The starting design was a 76-residue helical minibinder set against an ArsR family transcriptional regulator from Microbacterium.

Target sequence: MSAHEDKDESDDLVFKALASATRRRILDILKAESCSTGRLCEQFPDLDRTTVLQHLRVLERAELVTGRRVGRERRLALAPLPIKRIHDRWIGEYARAAVELLDSL

Starting design: SELVRRLQAMADELLARLREGVRAGRLAEVVEEYRSTYDYLKRVAKENPDDARVQLYVSAFFNIYDLFKDYVERNQ

A model of the two together, with the target as the first chain:
Amino acid sequence: MSAHEDKDESDDLVFKALASATRRRILDILKAESCSTGRLCEQFPDLDRTTVLQHLRVLERAELVTGRRVGRERRLALAPLPIKRIHDRWIGEYARAAVELLDSL
Amino acid sequence: SELVRRLQAMADELLARLREGVRAGRLAEVVEEYRSTYDYLKRVAKENPDDARVQLYVSAFFNIYDLFKDYVERNQ
């Protein structure tokens, strides 16, 4: 699979991951502070643990969340690079074109 | 989706019209022309809070528009 096709598949996963209010709320929590899976589940008392874990799997597949072992717990952290990649690819071209046009004035 | 394709086309069109406005010395007129489109896109963003592609393309339009609006205001 070519590098371009790999980026398209990664971007599709990111767009899918961001299309849920619950998953965006998870990202907001992790943006403020990394936390354990258990602590994260506590932030969603209206959802069972299995549902929160399913959301986490989607976020991890999109590489928006990473985890590491700390003692007996798995700590989760936001990984913002995939969002930056989408911004640079889709909006960055517009920004560069606009700045180039402004420079001509 | 159809909405996303339209939004992408609107950002493309804004850039093309801004280029024409620069060449013709009529940039302020183009900025004024697209003010109502800007207001419409604010509503689109509000109505589609969970659609990341909508948010992305609306933001692209806003960023372009604001750059040229700021330029026009500083150079009047």

The binder lay with its first and third helices against a mostly hydrophobic, helical surface. From helix 1, A11 and D12 met target Y94, D12 through a hydrogen bond, while L15, R19 and V22 followed target A97, L101 and L105. From helix 3, A52, L56 and A60 covered target F15, L18, I86, W90 and I91, and I64, F68 and Y71 continued along target Y94, A98, L101, L102 and L105. Salt bridges joined binder D50 to target R24 and binder R53 to target D12.

All structures and binding outcomes here were predicted by computer, and none was measured. Each candidate carried one or two replacements in the binder and was compared with the current lead, initially the starting design.

## Candidate 1: F68L

Binder F68, on helix 3, rested against target A98, L101 and L102. Replacing it with leucine was expected to hurt, and the lead stayed. The model could not place the complex reliably, so the new contacts were unknown. Leucine may have fitted this hydrophobic patch less well than the flat ring.

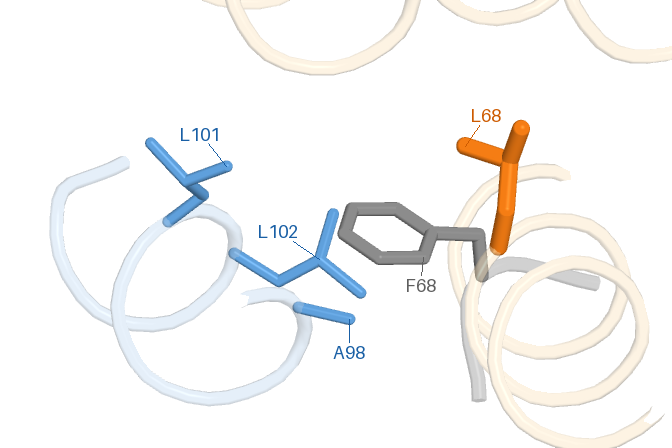
F68L beside target A98, L101 and L102, with the old side chain in gray, the new one in orange and target residues in blue. Dashes in these pictures mark polar contacts in a single prediction; a bond that most other predictions lack is treated as absent in the text.

## Candidate 2: Y57W and F68L

F68L was paired with tryptophan at binder Y57, a helix 3 residue that only grazed target W90 and Y94. This candidate was expected to be a weaker binder and was set aside. Its placement was again uncertain, and F68L alone could have accounted for the decline.

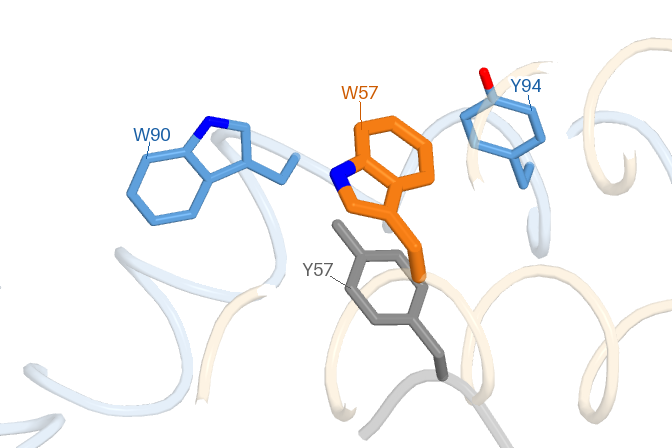
Y57W with target W90 and Y94.

## Candidate 3: Y57W

Here tryptophan alone replaced Y57, at the fringe of target W90 and Y94. The replacement was predicted to be harmless but no improvement, so it was not kept. The larger ring lay against target W90, I91 and Y94, yet the added contact brought no evident benefit.

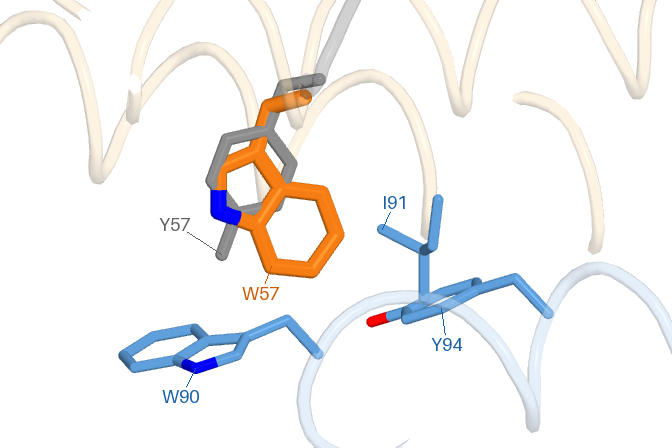
Y57W with target W90, I91 and Y94.

## Candidate 4: V22A

Binder V22, on helix 1, leaned on target L101 and L105. With alanine there, the design was about as likely to bind, by the model, and the lead was unchanged. Alanine scarcely reached either leucine, suggesting that valine's contacts had contributed little.

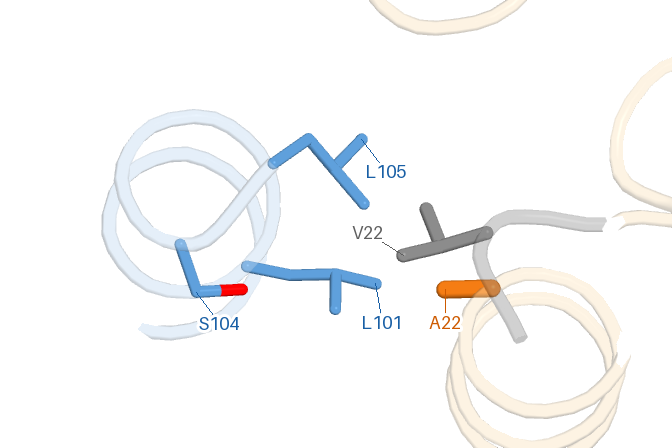
V22A with target L101, S104 and L105.

## Candidate 5: A11M and V22A

The same trimming of V22 beside target L101 and L105 came with methionine at binder A11, which touched target Y94. The pair was expected to help and became the current lead. M11 stayed against Y94, A22 made only faint contact, and binder L27 now reached target L105. Since V22A alone had been neutral, methionine was the likelier source of the gain, perhaps because its flexible chain could settle against the tyrosine ring.

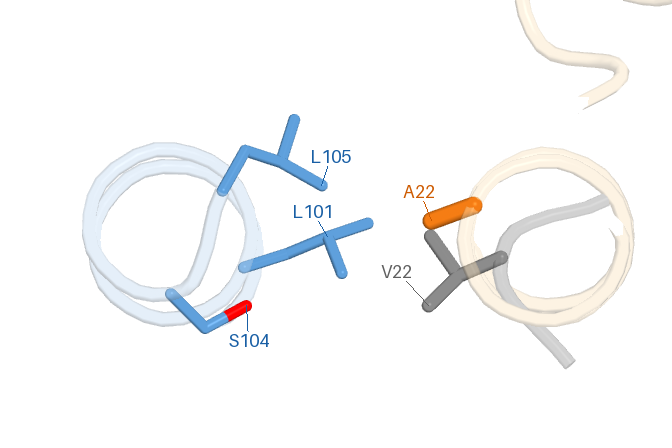
V22A with target L101, S104 and L105.

## Candidate 6: Y57Q

In the current lead, binder Y57 rested on target I91. Glutamine in its place was predicted to be harmful and was dropped. No dependable arrangement of the complex emerged, but a polar amide plausibly suited these hydrophobic surroundings less well than a ring.

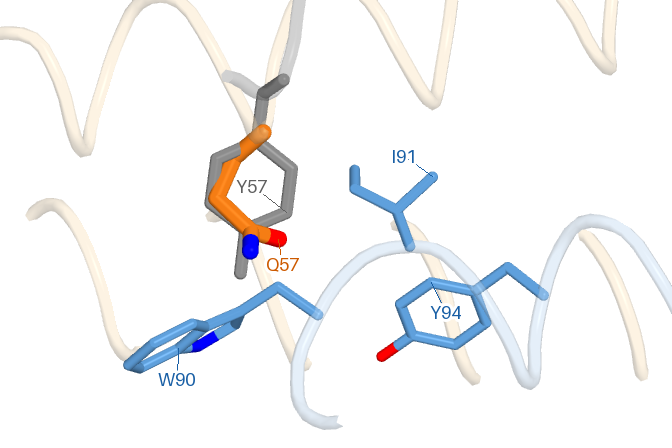
Y57Q with target W90, I91 and Y94.

## Candidate 7: F68L

Leucine was tried in the current lead at F68, which still covered target A98, L101 and L102. The candidate was less likely to bind, by the model, and was discarded. Its position on the target was uncertain, and the helix 1 replacements had apparently not made leucine tolerable.

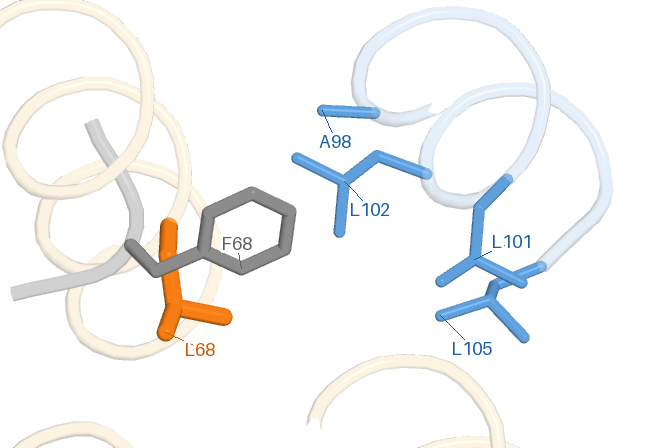
F68L with target A98, L101, L102 and L105.

## Candidate 8: Y57F and F68I

Binder Y57, against target I91, became phenylalanine, and F68, against target A98, L101 and L102, became isoleucine. Together they were predicted to be harmless, without displacing the lead. F57 touched target W90 and I91, while I68 kept only L102. Binder A52 gained target L18, and binder L15 lost target A98. A ring at 68 was therefore not essential in this pairing, although F57 may have offset a loss.

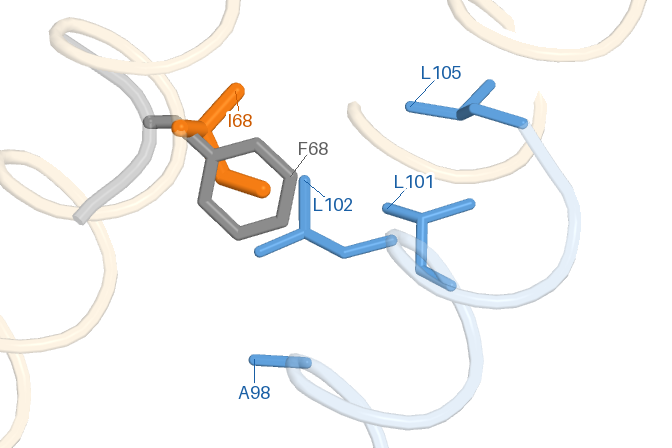
F68I with target A98, L101, L102 and L105.

## Candidate 9: P49E

Binder P49, in the loop before helix 3, formed a backbone hydrogen bond to target R24. With glutamate there, the design was expected to be a much stronger binder, and it became the current lead. The backbone bond persisted, binder A52 settled against target L18 and A19, and binder D12 lost its hydrogen bond to target Y94. No new salt bridge appeared. Removing proline's constraint may have let the loop seat better, and a negative charge near R24 may also have contributed.

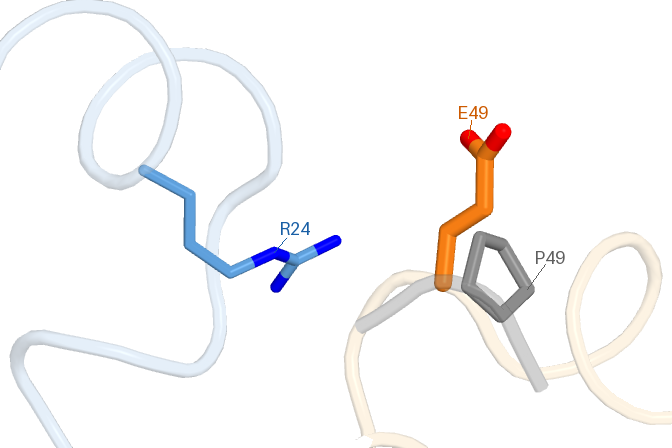
P49E with target R24.

## Candidate 10: S36P and Y57W

Proline replaced binder S36, on helix 2 and without lasting target contact, while tryptophan replaced Y57 beside target I91. The pair was expected to make little difference and was not retained. P36 stayed out of the interface, and W57 met target W90, I91 and Y94. Binder Q8 and D12 hydrogen-bonded to target Y94, and binder R53 regained its salt bridge with target D12, all without a net gain.

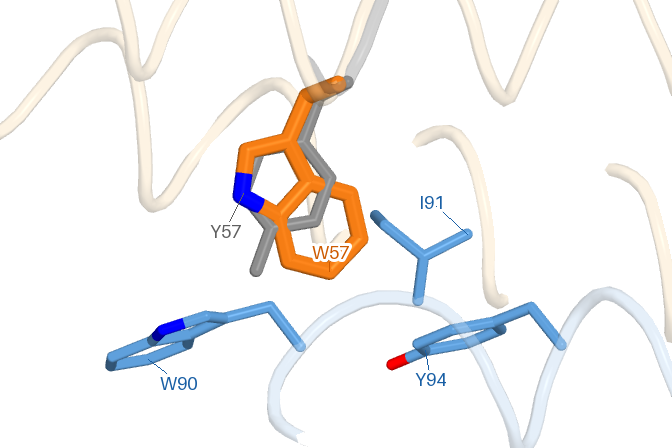
Y57W with target W90, I91 and Y94.

## Candidate 11: Y57W

Tryptophan alone replaced Y57, the neighbor of target I91. The design was no more or less likely to bind, by the model, so the lead stood. W57 again spanned target W90, I91 and Y94, and the bonds from binder D12 and R53 returned. The similar result implied that S36P had mattered little.

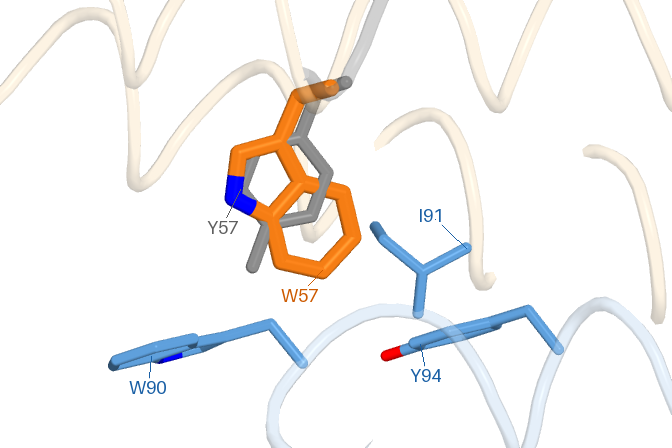
Y57W with target W90, I91 and Y94.

## Candidate 12: F68L

The lead carrying E49 received leucine at F68, over target A98, L101 and L102. This was expected to hurt badly and was rejected. The model again found no trustworthy placement, suggesting that the altered loop could not compensate at this end of the interface.

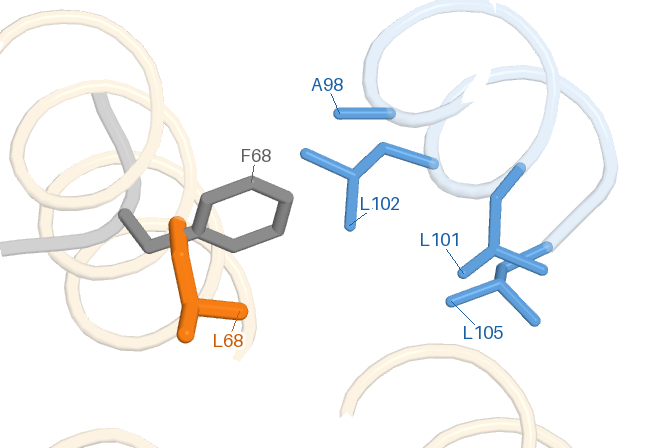
F68L with target A98, L101, L102 and L105.

## Candidate 13: R19I and Y57W

Binder R19, lying along target L101, became isoleucine, and Y57, beside target I91, became tryptophan. The combination was predicted to be neutral and was not adopted. I19 kept the L101 contact, W57 touched target I91 and Y94, and binder L56 gained target F15. Arginine had probably served through its hydrocarbon stem, which isoleucine could imitate.

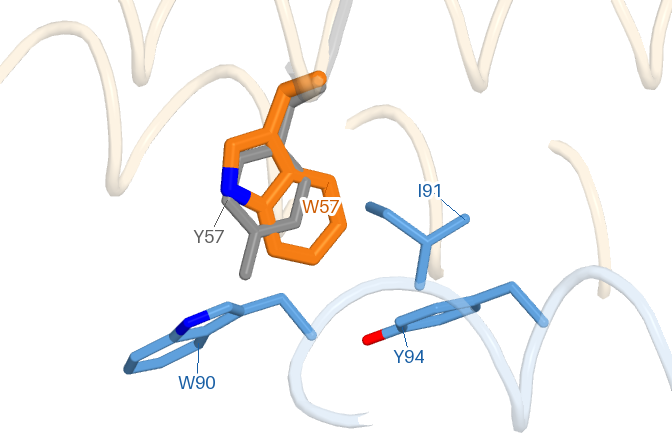
Y57W with target W90, I91 and Y94.

## Candidate 14: Y57H and I64V

Histidine replaced binder Y57 next to target I91, and valine replaced I64, which bridged target Y94 and A98. The candidate was expected to be a far weaker binder, leaving the lead in place. H57 still touched I91, but V64 lost Y94, and binder A52 lost target A19. The more polar ring, the shorter side chain or both could have been responsible.

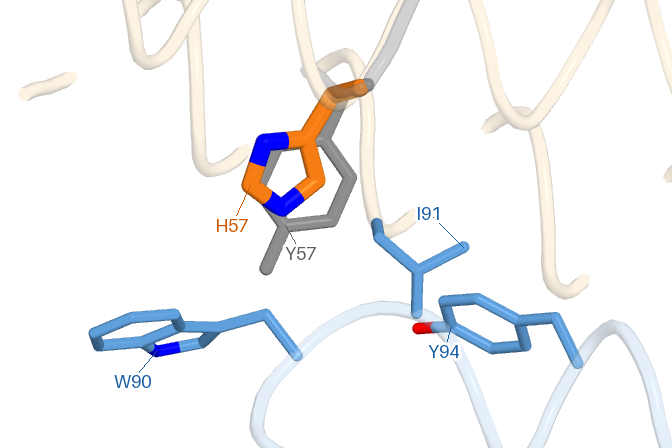
Y57H with target W90, I91 and Y94.

## Candidate 15: R19Q and R53L

Two binder arginines changed: R19, along target L101, to glutamine, and R53, against target F15, to leucine. The pair was predicted to be very harmful and was dropped. Both new residues kept those partners, though binder A52 lost target A19, so the contacts explained little. Leucine could not form the salt bridge with target D12 seen in some other designs, but the lead lacked it too, and neither replacement was tested alone.

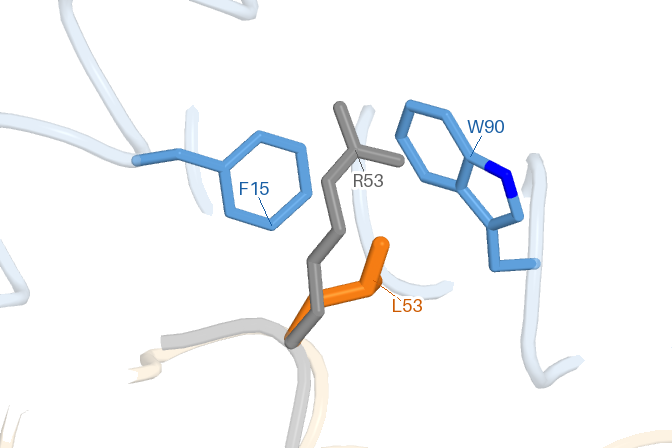
R53L with target F15 and W90.

## Candidate 16: L14M and F68L

Methionine at binder L14, which had no regular target contact, accompanied leucine at F68, over target A98, L101 and L102. The design was much less likely to bind, by the model, and was not kept. M14 remained outside the interface, and L68 held L101 and L102 but not A98. Binder L15, R19 and A52 lost target A98, L101 and A19 respectively, and binder D12 came close to the like-charged target E93. F68L was the probable cause, given its effect alone, though the contacts did not show why isoleucine had fared better.

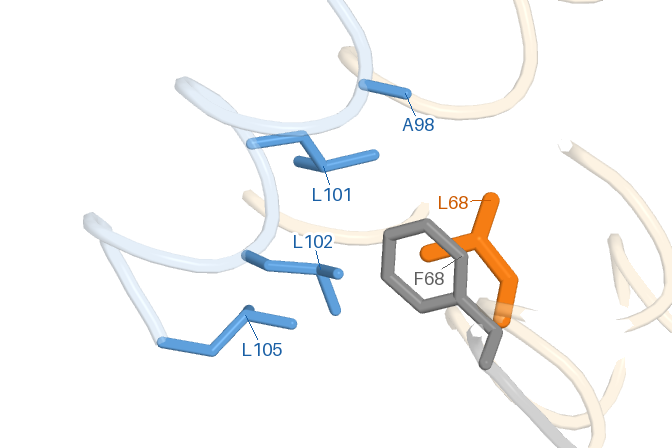
F68L with target A98, L101, L102 and L105.

## Candidate 17: D50L

In the current lead, binder loop residue D50 only brushed target A19, S20 and A21. Leucine there was expected to hurt severely, and the lead remained. L50 found no lasting partner. Binder E49 traded its backbone bond to target R24 for a salt bridge, and binder A52 lost target A19. Aspartate may have shaped the loop, or supplied useful negative charge near R24.

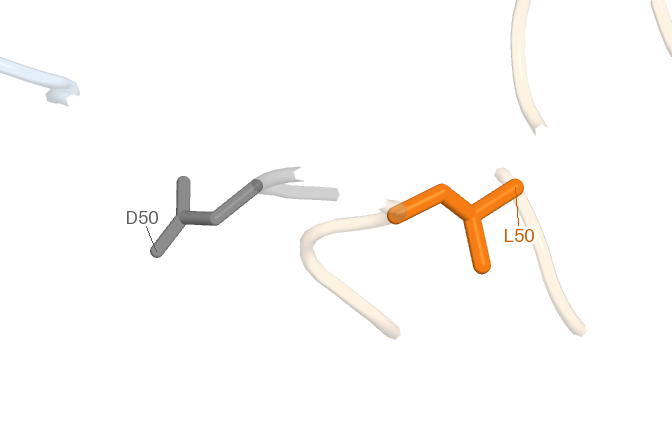
D50L with the old binder laid onto the new pose and no target residue close enough to draw.

## Candidate 18: Q55L and Y57W

Binder Q55, against target R24, became leucine, and Y57, against target I91, became tryptophan. This was predicted to be helpful, and both replacements entered the current lead. L55 only skimmed R24, while W57 covered target W90, I91 and Y94. Binder Q8 and D12 bonded to target Y94, and binder R53 to target D12. Those bonds had also appeared in candidate 10, and Y57W alone had been neutral, which pointed to Q55L or the combination. Leucine may have steadied the start of helix 3, but the contacts left the gain unexplained.

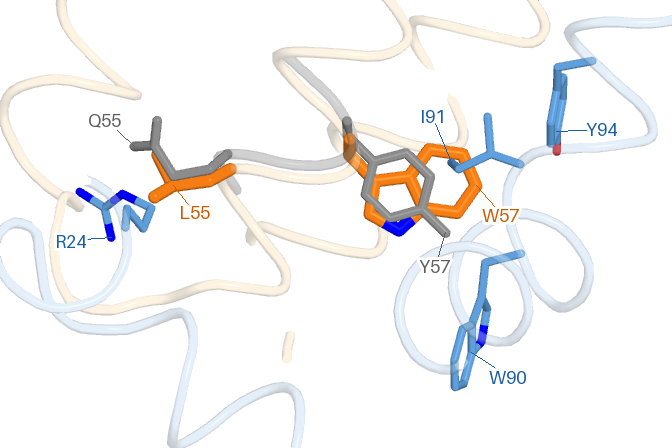
Y57W and Q55L with target R24, W90, I91 and Y94.

## Candidate 19: A60G and N63E

Glycine replaced binder A60, which touched target I91, and glutamate replaced N63, which had no consistent partner. The candidate was expected to be a stronger binder and became the current lead. G60 largely withdrew from I91, while E63 hydrogen-bonded to target H87. Binder L56 gained target W90, binder A22 gained target L101, and binder Q8 lost its bond to target Y94. The new polar link or a closer approach allowed by glycine could have helped, but their effects were not separated.

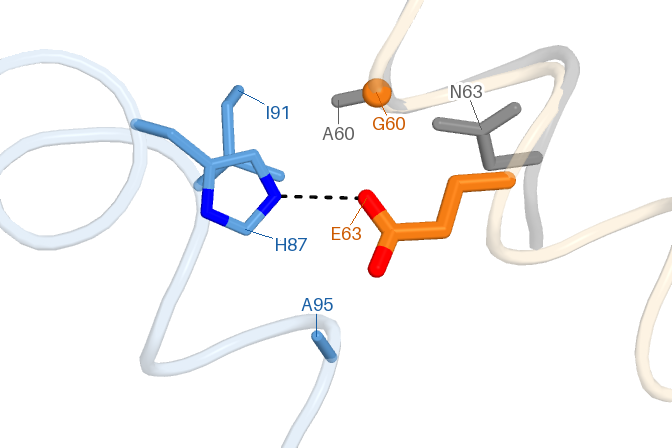
N63E and A60G with target H87, I91 and A95.

## The design and its target

Candidate 19 was the best overall, carrying A11M, V22A, P49E, Q55L, Y57W, A60G and N63E. Its interface was modelled with confidence, and it was expected to be a far stronger binder than the starting design.

Final design: SELVRRLQAMMDELLARLREGARAGRLAEVVEEYRSTYDYLKRVAKENEDDARVLLWVSGFFEIYDLFKDYVERNQ

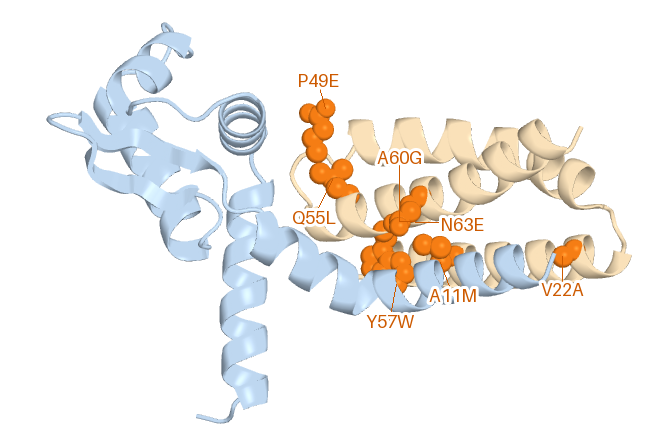
The whole final complex, with the target in pale blue, the binder in pale orange and side chains that differ from the start as orange spheres.

The predictions favored broad hydrophobic coverage of the target from W90 to L105, carried by binder L56, W57, I64, L67, F68 and Y71, with M11 and L15 flanking target Y94. Phenylalanine was the best-supported choice at binder position 68, and isoleucine at 64. Position 57 accepted tyrosine, tryptophan or, in one pairing, phenylalanine. Position 22 tolerated alanine, and 19 tolerated isoleucine.

Near target R24, the predictions favored glutamate over proline at binder position 49 and aspartate over leucine at 50, with L55 close by and A52 seated against target L18 and A19. Binder E63, paired with G60, offered a polar partner to target H87, and R53 one to target D12.

The replacements to avoid, by the model, were F68L, Y57Q and D50L, along with the pairs Y57H with I64V and R19Q with R53L. Extra contacts alone were a poor guide, since several candidates gained them with no predicted improvement in binding.